Substitutions in a nanobody against nicotine blue oxidoreductase

The target is nicotine blue oxidoreductase from Firmicutes bacterium HGW-Firmicutes-9: MKIGCVLLAAGAGKRFGGGKLLYTIEGEPMIARALHLFSALSFAARLCVTRAEAGEIQRRAFECGFPVAINPDPERGVGTSVAIATEAILAKEPSLDGILYAVADQPFLSVGSVKRLLEAFEAHPNDIVSLCAGARRGNPAIFPAQFYPELCALKEDTGGGAIIRRHPDRLRLVEVIDERELDDIDTKE

The starting nanobody, numbered sequentially along its chain, is: QVQLQESGGGLVQAGSSLRLACAATGSIDIISKMGWYRQAPGKQRGMVAIIFSAGFTSYADSVKGRFTISRDNAKNTVYLQMNSLKPEDTATYYCHANILGESGFVIDLGDYWGQGTQVTVSS

The predicted pose of the binder on its target:
């Protein structure tokens, strides 16, 4: 089974005052924590999507084996980053059975929970699988190939959650090991 | 450095068929998607049919079941088979492609457009 990994790293972090993914959490930049986590797992293809001016993120992605796709206008919303990344990773590896979408601002995400997610997708390869903590659904999520047209059509601020809401019978939730793993970082506090 | 050349447009009667072709030439790396958009006078350009490098397709609702997009990878050419044409299909049809460009480890999806070909369907 061939699974691709898309790391979404195009957010500006405006509430953070810019440079959010380069701020350190427990001695390590958030982007580095995400890159190290996903480079420790086996994927048929990897891609990081970010903005043109984020040179340090681009360099770190390359060093961890992530080619970089540029979103030229990420202010249009996360849907544009997902669409660009999906098109680019499929141009490089058109035979992917599914694509994992991760965000780079969840510094407490564990390899163990991502392994559970991957195992669930391999057992149920026609389902959208997503991490959860109780009723709280979160990232990453894996989308099977039948959803690629919808992923490529995402626009503005409508991310993969919109697809999940349109297909509730296709959602399979996977409990995280620790509920803090779904926490994102929005401010320097 | 990349050029898209459309062919196959024309004037036909309602109910007729046409086949459009678009050939991509020049310095072509990987075409990530290719397809057709159309613009009628006074309207915005809209998607008609797209084929992605992974092989899946997308169609506007107004053409589903009547139009079929296909691709010849060896020739970097996309075709639009247009059956059961209606006067509402009258428009300029533009070929579009996204083509991967790589600069070191950075990937762009370059946007390329043809000059357009006229399709006129008389009632």

All structures and effects described here are a model's predictions, plausible but untested by experiment.

1. What does F105→N do in the binder's CDR3? The phenylalanine packs against target Q58, F62 and V68, and its backbone hydrogen-bonds to that of V68. The modelled interface improves, and this design becomes the parent, the best so far and the base for further steps. Asparagine keeps the backbone bond, lies against target F62 and P67, and adds a hydrogen bond to the backbone of F66. That polar link probably helps fasten the loop.

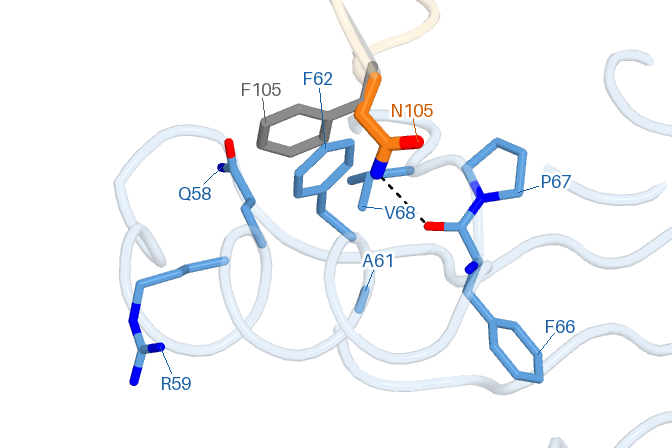
F105→N near target Q58, F62, F66, P67 and V68, with the old side chain gray, the new one orange and target residues blue. Here and below, any dashes link polar atoms that lie close in one sampled model; the text counts only contacts that most of the models share.

2. How does CDR1 respond to K33→H? The lysine rests on target E87 and forms a salt bridge with it. Predicted affinity is far lower, and the parent stays. The model finds no reliable placement for the variant. Histidine is shorter and mostly uncharged at neutral pH, so it probably cannot replace the bridge.

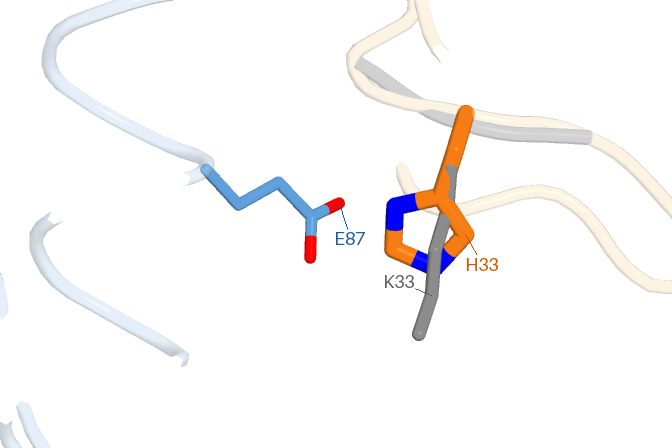
K33→H beside target E87, with the variant laid onto the parent's pose.

3. What comes of S53→A in CDR2? The serine only grazes target L90 and A91. The calculation shows no real preference, so serine is kept. Alanine settles against target A91, and binder I107 picks up contact with target K92. The serine hydroxyl appears to contribute little.

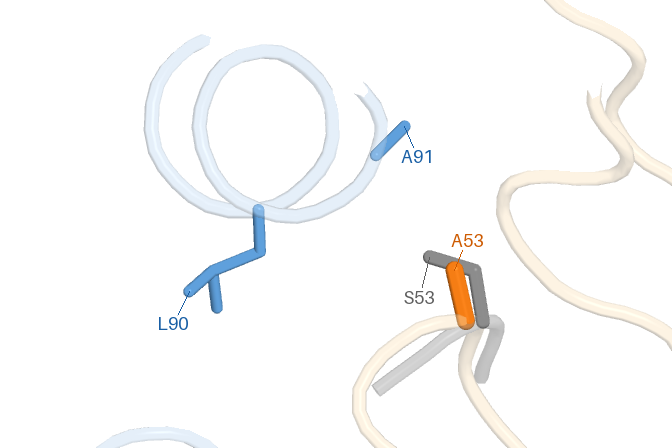
S53→A beside target L90 and A91.

4. What happens with F56→R + I107→M? In CDR2, F56 lies against target L90, Y148, P149 and C152, while in CDR3 the backbone of I107 hydrogen-bonds to target V68 and I70. The pair is strongly disfavored by the calculation and is dropped. No dependable pose emerges. Arginine brings charge to a largely nonpolar patch and methionine may loosen the backbone pairing, but their effects cannot be separated.

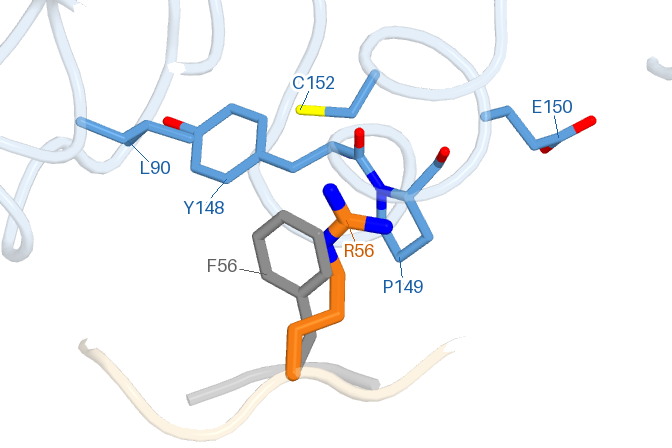
F56→R near target L90, Y148, P149 and C152, with the variant laid onto the parent's pose.

5. How does the binder fare with F56→I + L109→G? F56 covers the target patch around Y148, and L109 in CDR3 leans on target I84 and E87. By the model, this variant is much less likely to bind, and neither substitution is kept. Its position on the target is uncertain. Isoleucine offers less surface than the ring and glycine has no side chain, so lost packing at either site could be responsible.

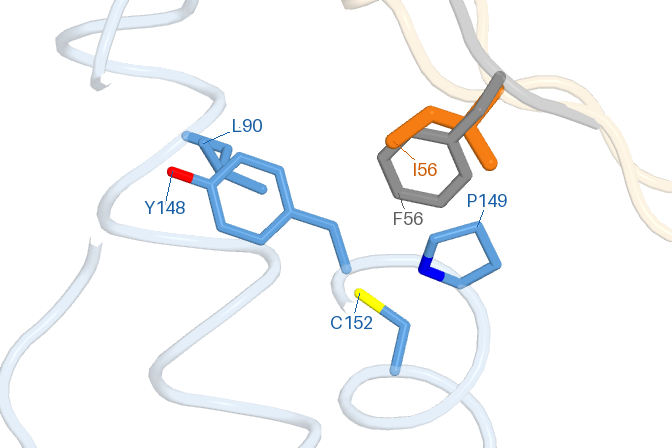
F56→I near target L90, Y148, P149 and C152, with the variant laid onto the parent's pose.

6. What is the effect of V106→I? This CDR3 valine sits against target I70. Predicted affinity is about the same, and the parent is unchanged. Isoleucine touches target Q58 and V68 instead, apparently trading one modest contact area for another.

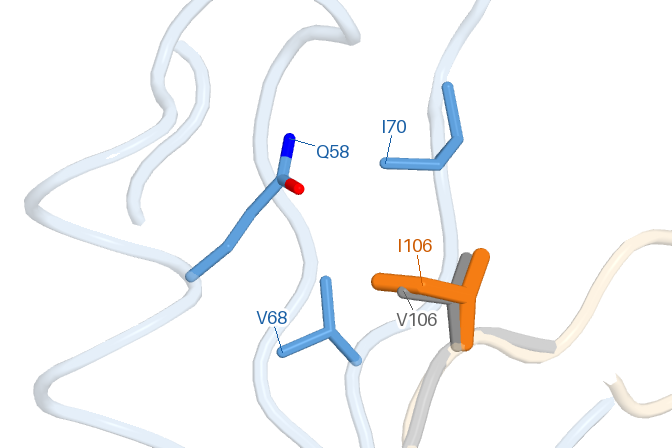
V106→I among target Q58, V68 and I70.

7. What follows from I107→L? The isoleucine pairs its backbone with target V68 and I70, along a β-strand. The modelled interface deteriorates sharply, so isoleucine stays. The model can no longer place the binder with confidence. Isoleucine branches close to the backbone and favors an extended conformation, which leucine may support less well, though the contacts do not explain so large an effect.

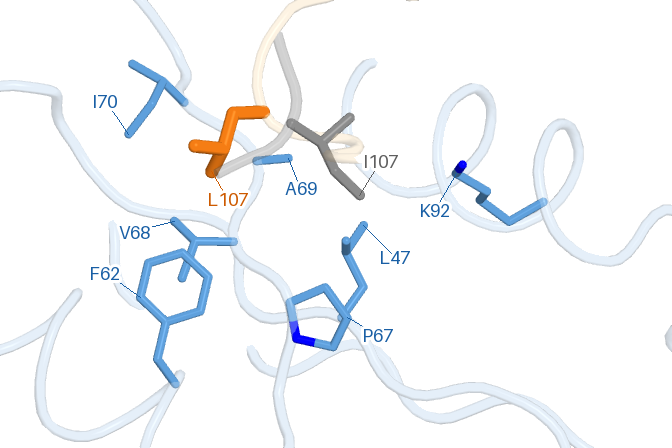
I107→L near target P67, V68, A69, I70 and K92.

8. Where does K33→H + L100→F lead? K33 makes its salt bridge to target E87, and L100 in CDR3 rests on target A91 and K92. The calculation strongly disfavors the combination, which is set aside. No trustworthy pose is found. K33→H did the same alone in step 2, so this says little about phenylalanine at binder position 100.

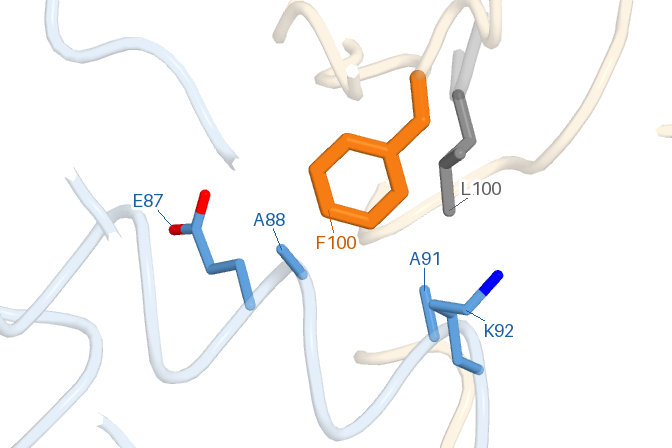
L100→F near target E87, A88, A91 and K92.

9. What do N105→Y + V106→I do together? N105 touches target F62 and P67 and hydrogen-bonds to the backbones of F66 and V68, while V106 contacts target I70. The variant is about as likely to bind as the parent, by the model, and is not adopted. Tyrosine keeps the V68 bond, loses the F66 bond and packs on target Q58, F62 and V68. I106 spans target Q58, V68 and I70. Binder I107 gains packing on target P67 and K92 but loses its bond to I70. Extra packing may offset the lost hydrogen bonds, so an aromatic residue at 105 is acceptable in this setting.

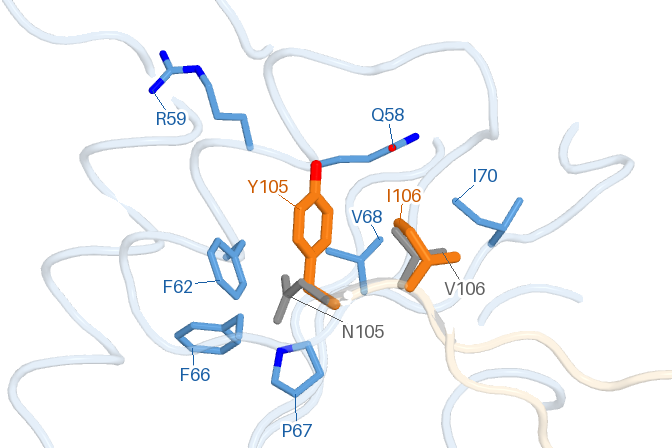
N105→Y + V106→I near target Q58, F62, F66, P67, V68 and I70.

10. And N105→S? The asparagine lies on target F62 and P67 and bonds to the backbones of F66 and V68. Predicted affinity is lower, and asparagine is retained. Serine keeps the F62 contact and the V68 bond but loses F66 and P67. Elsewhere, binder L109 leaves target I84 and binder E102 gains packing on target K92. Serine is probably too short to supply either asparagine's hydrogen bond or a ring's broad surface.

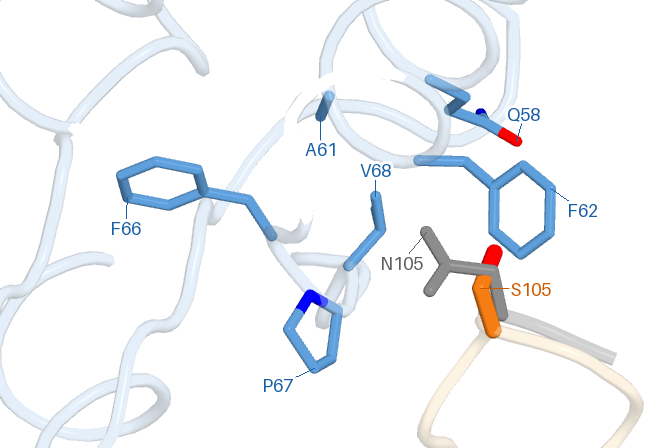
N105→S near target F62, F66, P67 and V68.

11. What results from K33→Y + D108→E? K33 pairs with target E87, whereas D108 in CDR3 only brushes target I70. The modelled interface deteriorates greatly, and the parent stands. The variant has no well-defined pose. Losing lysine's positive charge is the likelier cause, given step 2, although D108→E is not tested separately.

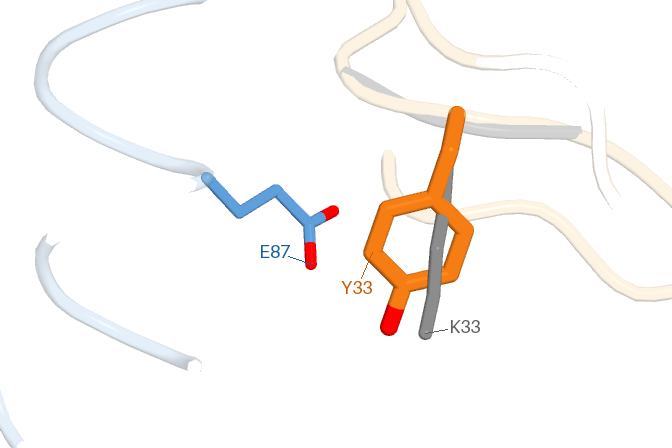
K33→Y beside target E87, with the variant laid onto the parent's pose.

12. How does the model treat D29→Y + N98→R? D29 in CDR1 has no consistent contact with the target, and N98 in CDR3 touches and hydrogen-bonds to target E87. The pair is favored by the calculation, and the new parent carries both along with N105. Arginine forms a salt bridge with target E87, while tyrosine just skims target K92. Binder S32 and L109 stop packing on that glutamate. The added charge pairing is a plausible source of the gain, but neither substitution is tried alone.

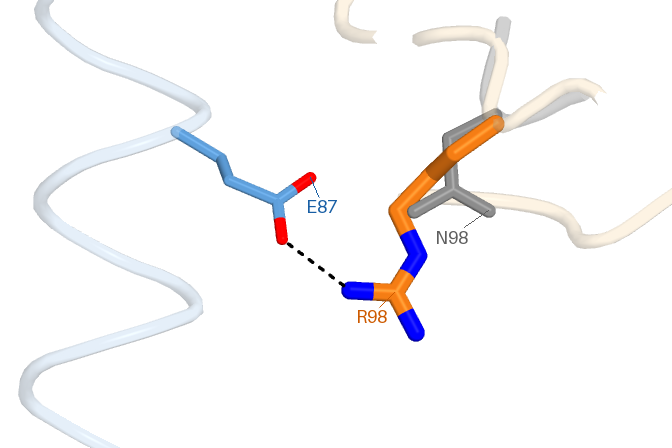
N98→R beside target E87.

13. What does I107→F change? The isoleucine holds CDR3 to target V68 and I70 through backbone hydrogen bonds. By the model, the variant is less likely to bind, and it is not carried forward. Phenylalanine preserves those bonds and adds packing on target L47, P67 and K92, and binder L109 regains target E87. However, binder E102 loses its salt bridge to target K92, and binder L100 comes off target A91. The bulky ring seems to gain its contacts at its neighbors' expense.

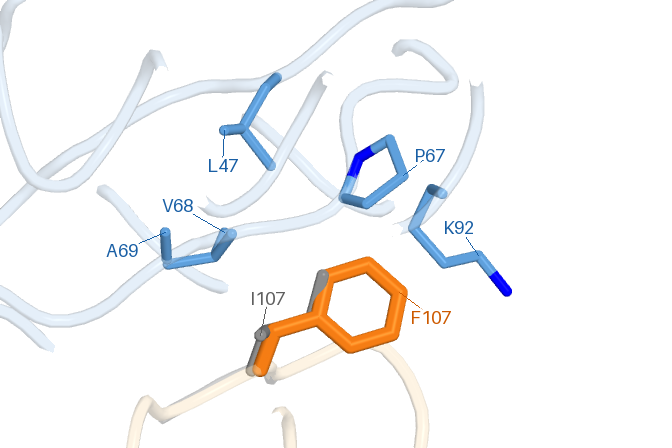
I107→F near target L47, P67, V68, A69 and K92.

14. What about F56→L? The ring reaches across target L90, Y148, P149 and C152. Predicted affinity is much lower, so phenylalanine remains. Leucine touches only Y148 and P149 of that patch. Binder F52 also loses contact with target E87, while binder R98 packs against it. This single substitution suggests that the patch needs a broad, flat side chain, in keeping with steps 4 and 5.

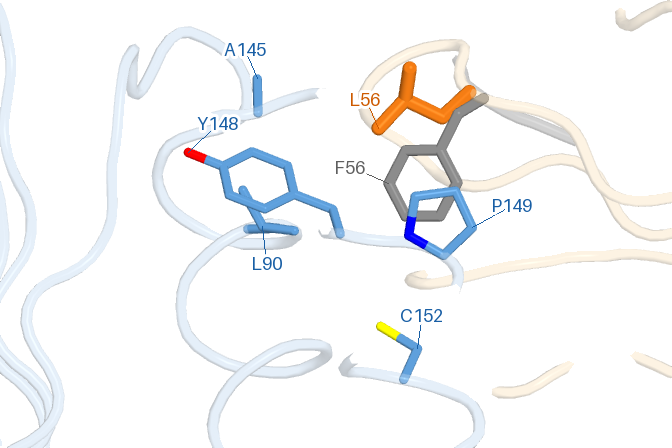
F56→L near target L90, Y148, P149 and C152.

15. How does S53→I play out? In the current parent, the serine lightly touches target L90, A91 and P94. The modelled interface is essentially as good as before, and the parent is kept. Isoleucine packs on target A91 and P94, and binder I107 gains contact with target K92. As with alanine, added nonpolar contact here brings no clear benefit, which suggests a tolerant, peripheral site.

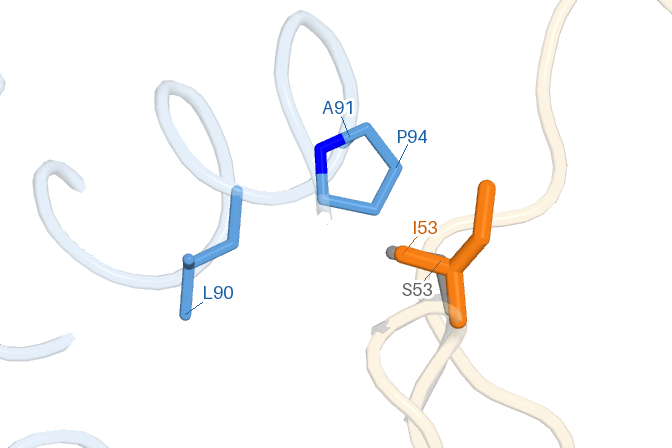
S53→I near target L90, A91 and P94.

16. What is the result of S32→A + E102→R? S32 in CDR1 hydrogen-bonds to target E87, and E102 in CDR3 forms a salt bridge with target K92. The calculation disfavors the pair, and both are discarded. Alanine makes only glancing contact with target E87 and A91, and arginine finds no lasting partner. Binder S53 gains hydrogen bonds to the backbones of target L90 and A91, but CDR3 loses contacts with target P67 and I84 and a backbone bond to I70. The missing hydroxyl, the positive charge near target K92, or both may be the cause.

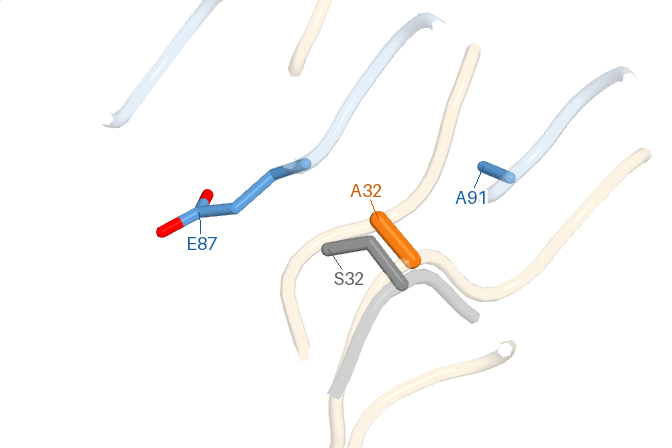
S32→A beside target E87 and A91.

17. What happens on making R98→L? The arginine forms a salt bridge with target E87. The model makes this variant far less likely to bind, and arginine stays. Leucine packs against the glutamate but cannot pair with its charge. Binder S32 shifts its hydrogen bond to the glutamate's backbone, and binder K33 and F52 stop packing on it. A carboxylate here probably needs a polar partner, which both asparagine and arginine provide.

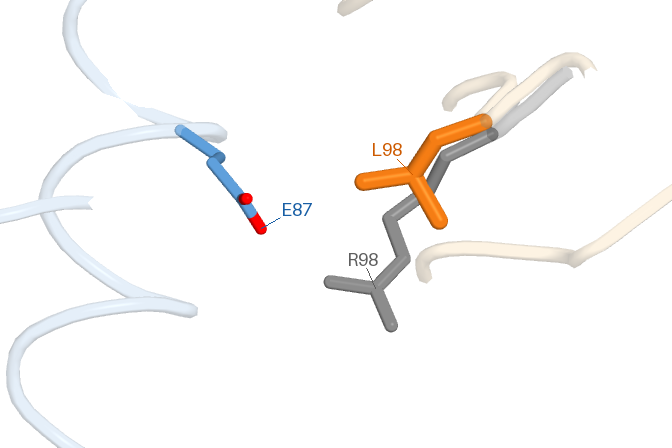
R98→L beside target E87.

18. How does K33→H + I107→F compare with the parent? K33 bridges to target E87, and I107 pairs with the backbone of target V68 and I70. Predicted affinity is far lower, leaving the parent in place. Histidine scarcely reaches target E87, while phenylalanine keeps the backbone bonds and packs on target P67 and K92. Binder L100 and L109 gain contacts, but F52 leaves target E87 and E102 loses its bridge to target K92. The drop exceeds that of I107→F alone, suggesting that K33 still matters with R98 present.

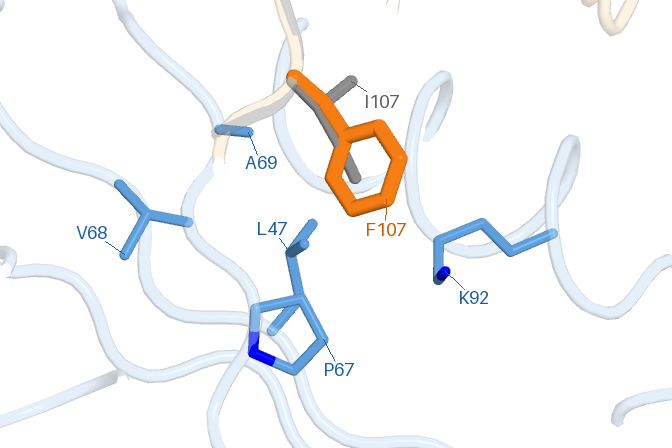
I107→F near target L47, P67, V68, A69 and K92.

The best design overall is the parent from step 12, carrying D29→Y + N98→R + F105→N. Its modelled interface is confidently placed, and its predicted affinity is far higher than that of the starting nanobody.

Its sequence is: QVQLQESGGGLVQAGSSLRLACAATGSIYIISKMGWYRQAPGKQRGMVAIIFSAGFTSYADSVKGRFTISRDNAKNTVYLQMNSLKPEDTATYYCHARILGESGNVIDLGDYWGQGTQVTVSS

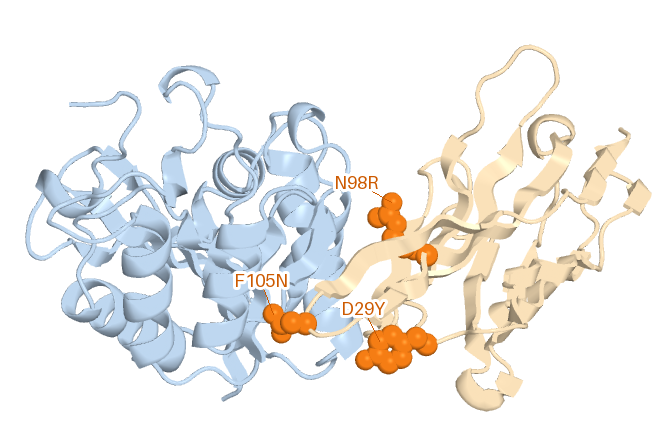
The whole final complex, with the target pale blue, the binder pale orange and the side chains that differ from the start as orange spheres.

So what does this target want from a binder? The predictions favor surrounding target E87 with positive and polar groups: lysine at binder position 33, arginine at 98 and, less certainly, serine at 32. They favor phenylalanine at binder position 56, spanning target L90, Y148, P149 and C152. They also favor pairing the CDR3 backbone with target V68 and I70, with isoleucine at binder position 107 and, at 105, an asparagine that reaches the backbone of target F66. Tyrosine at 105 does about as well when accompanied by I106.

Binder L100, E102 and L109 add contacts with target A91, K92 and I84, though none is varied alone. Binder positions 53 and 106 accept the nonpolar substitutions tried, without clear gain. The predictions argue against removing the positive charge at binder position 33 or putting a nonpolar residue at 98, against replacing the ring at 56, against serine at 105, and against leucine or phenylalanine at 107.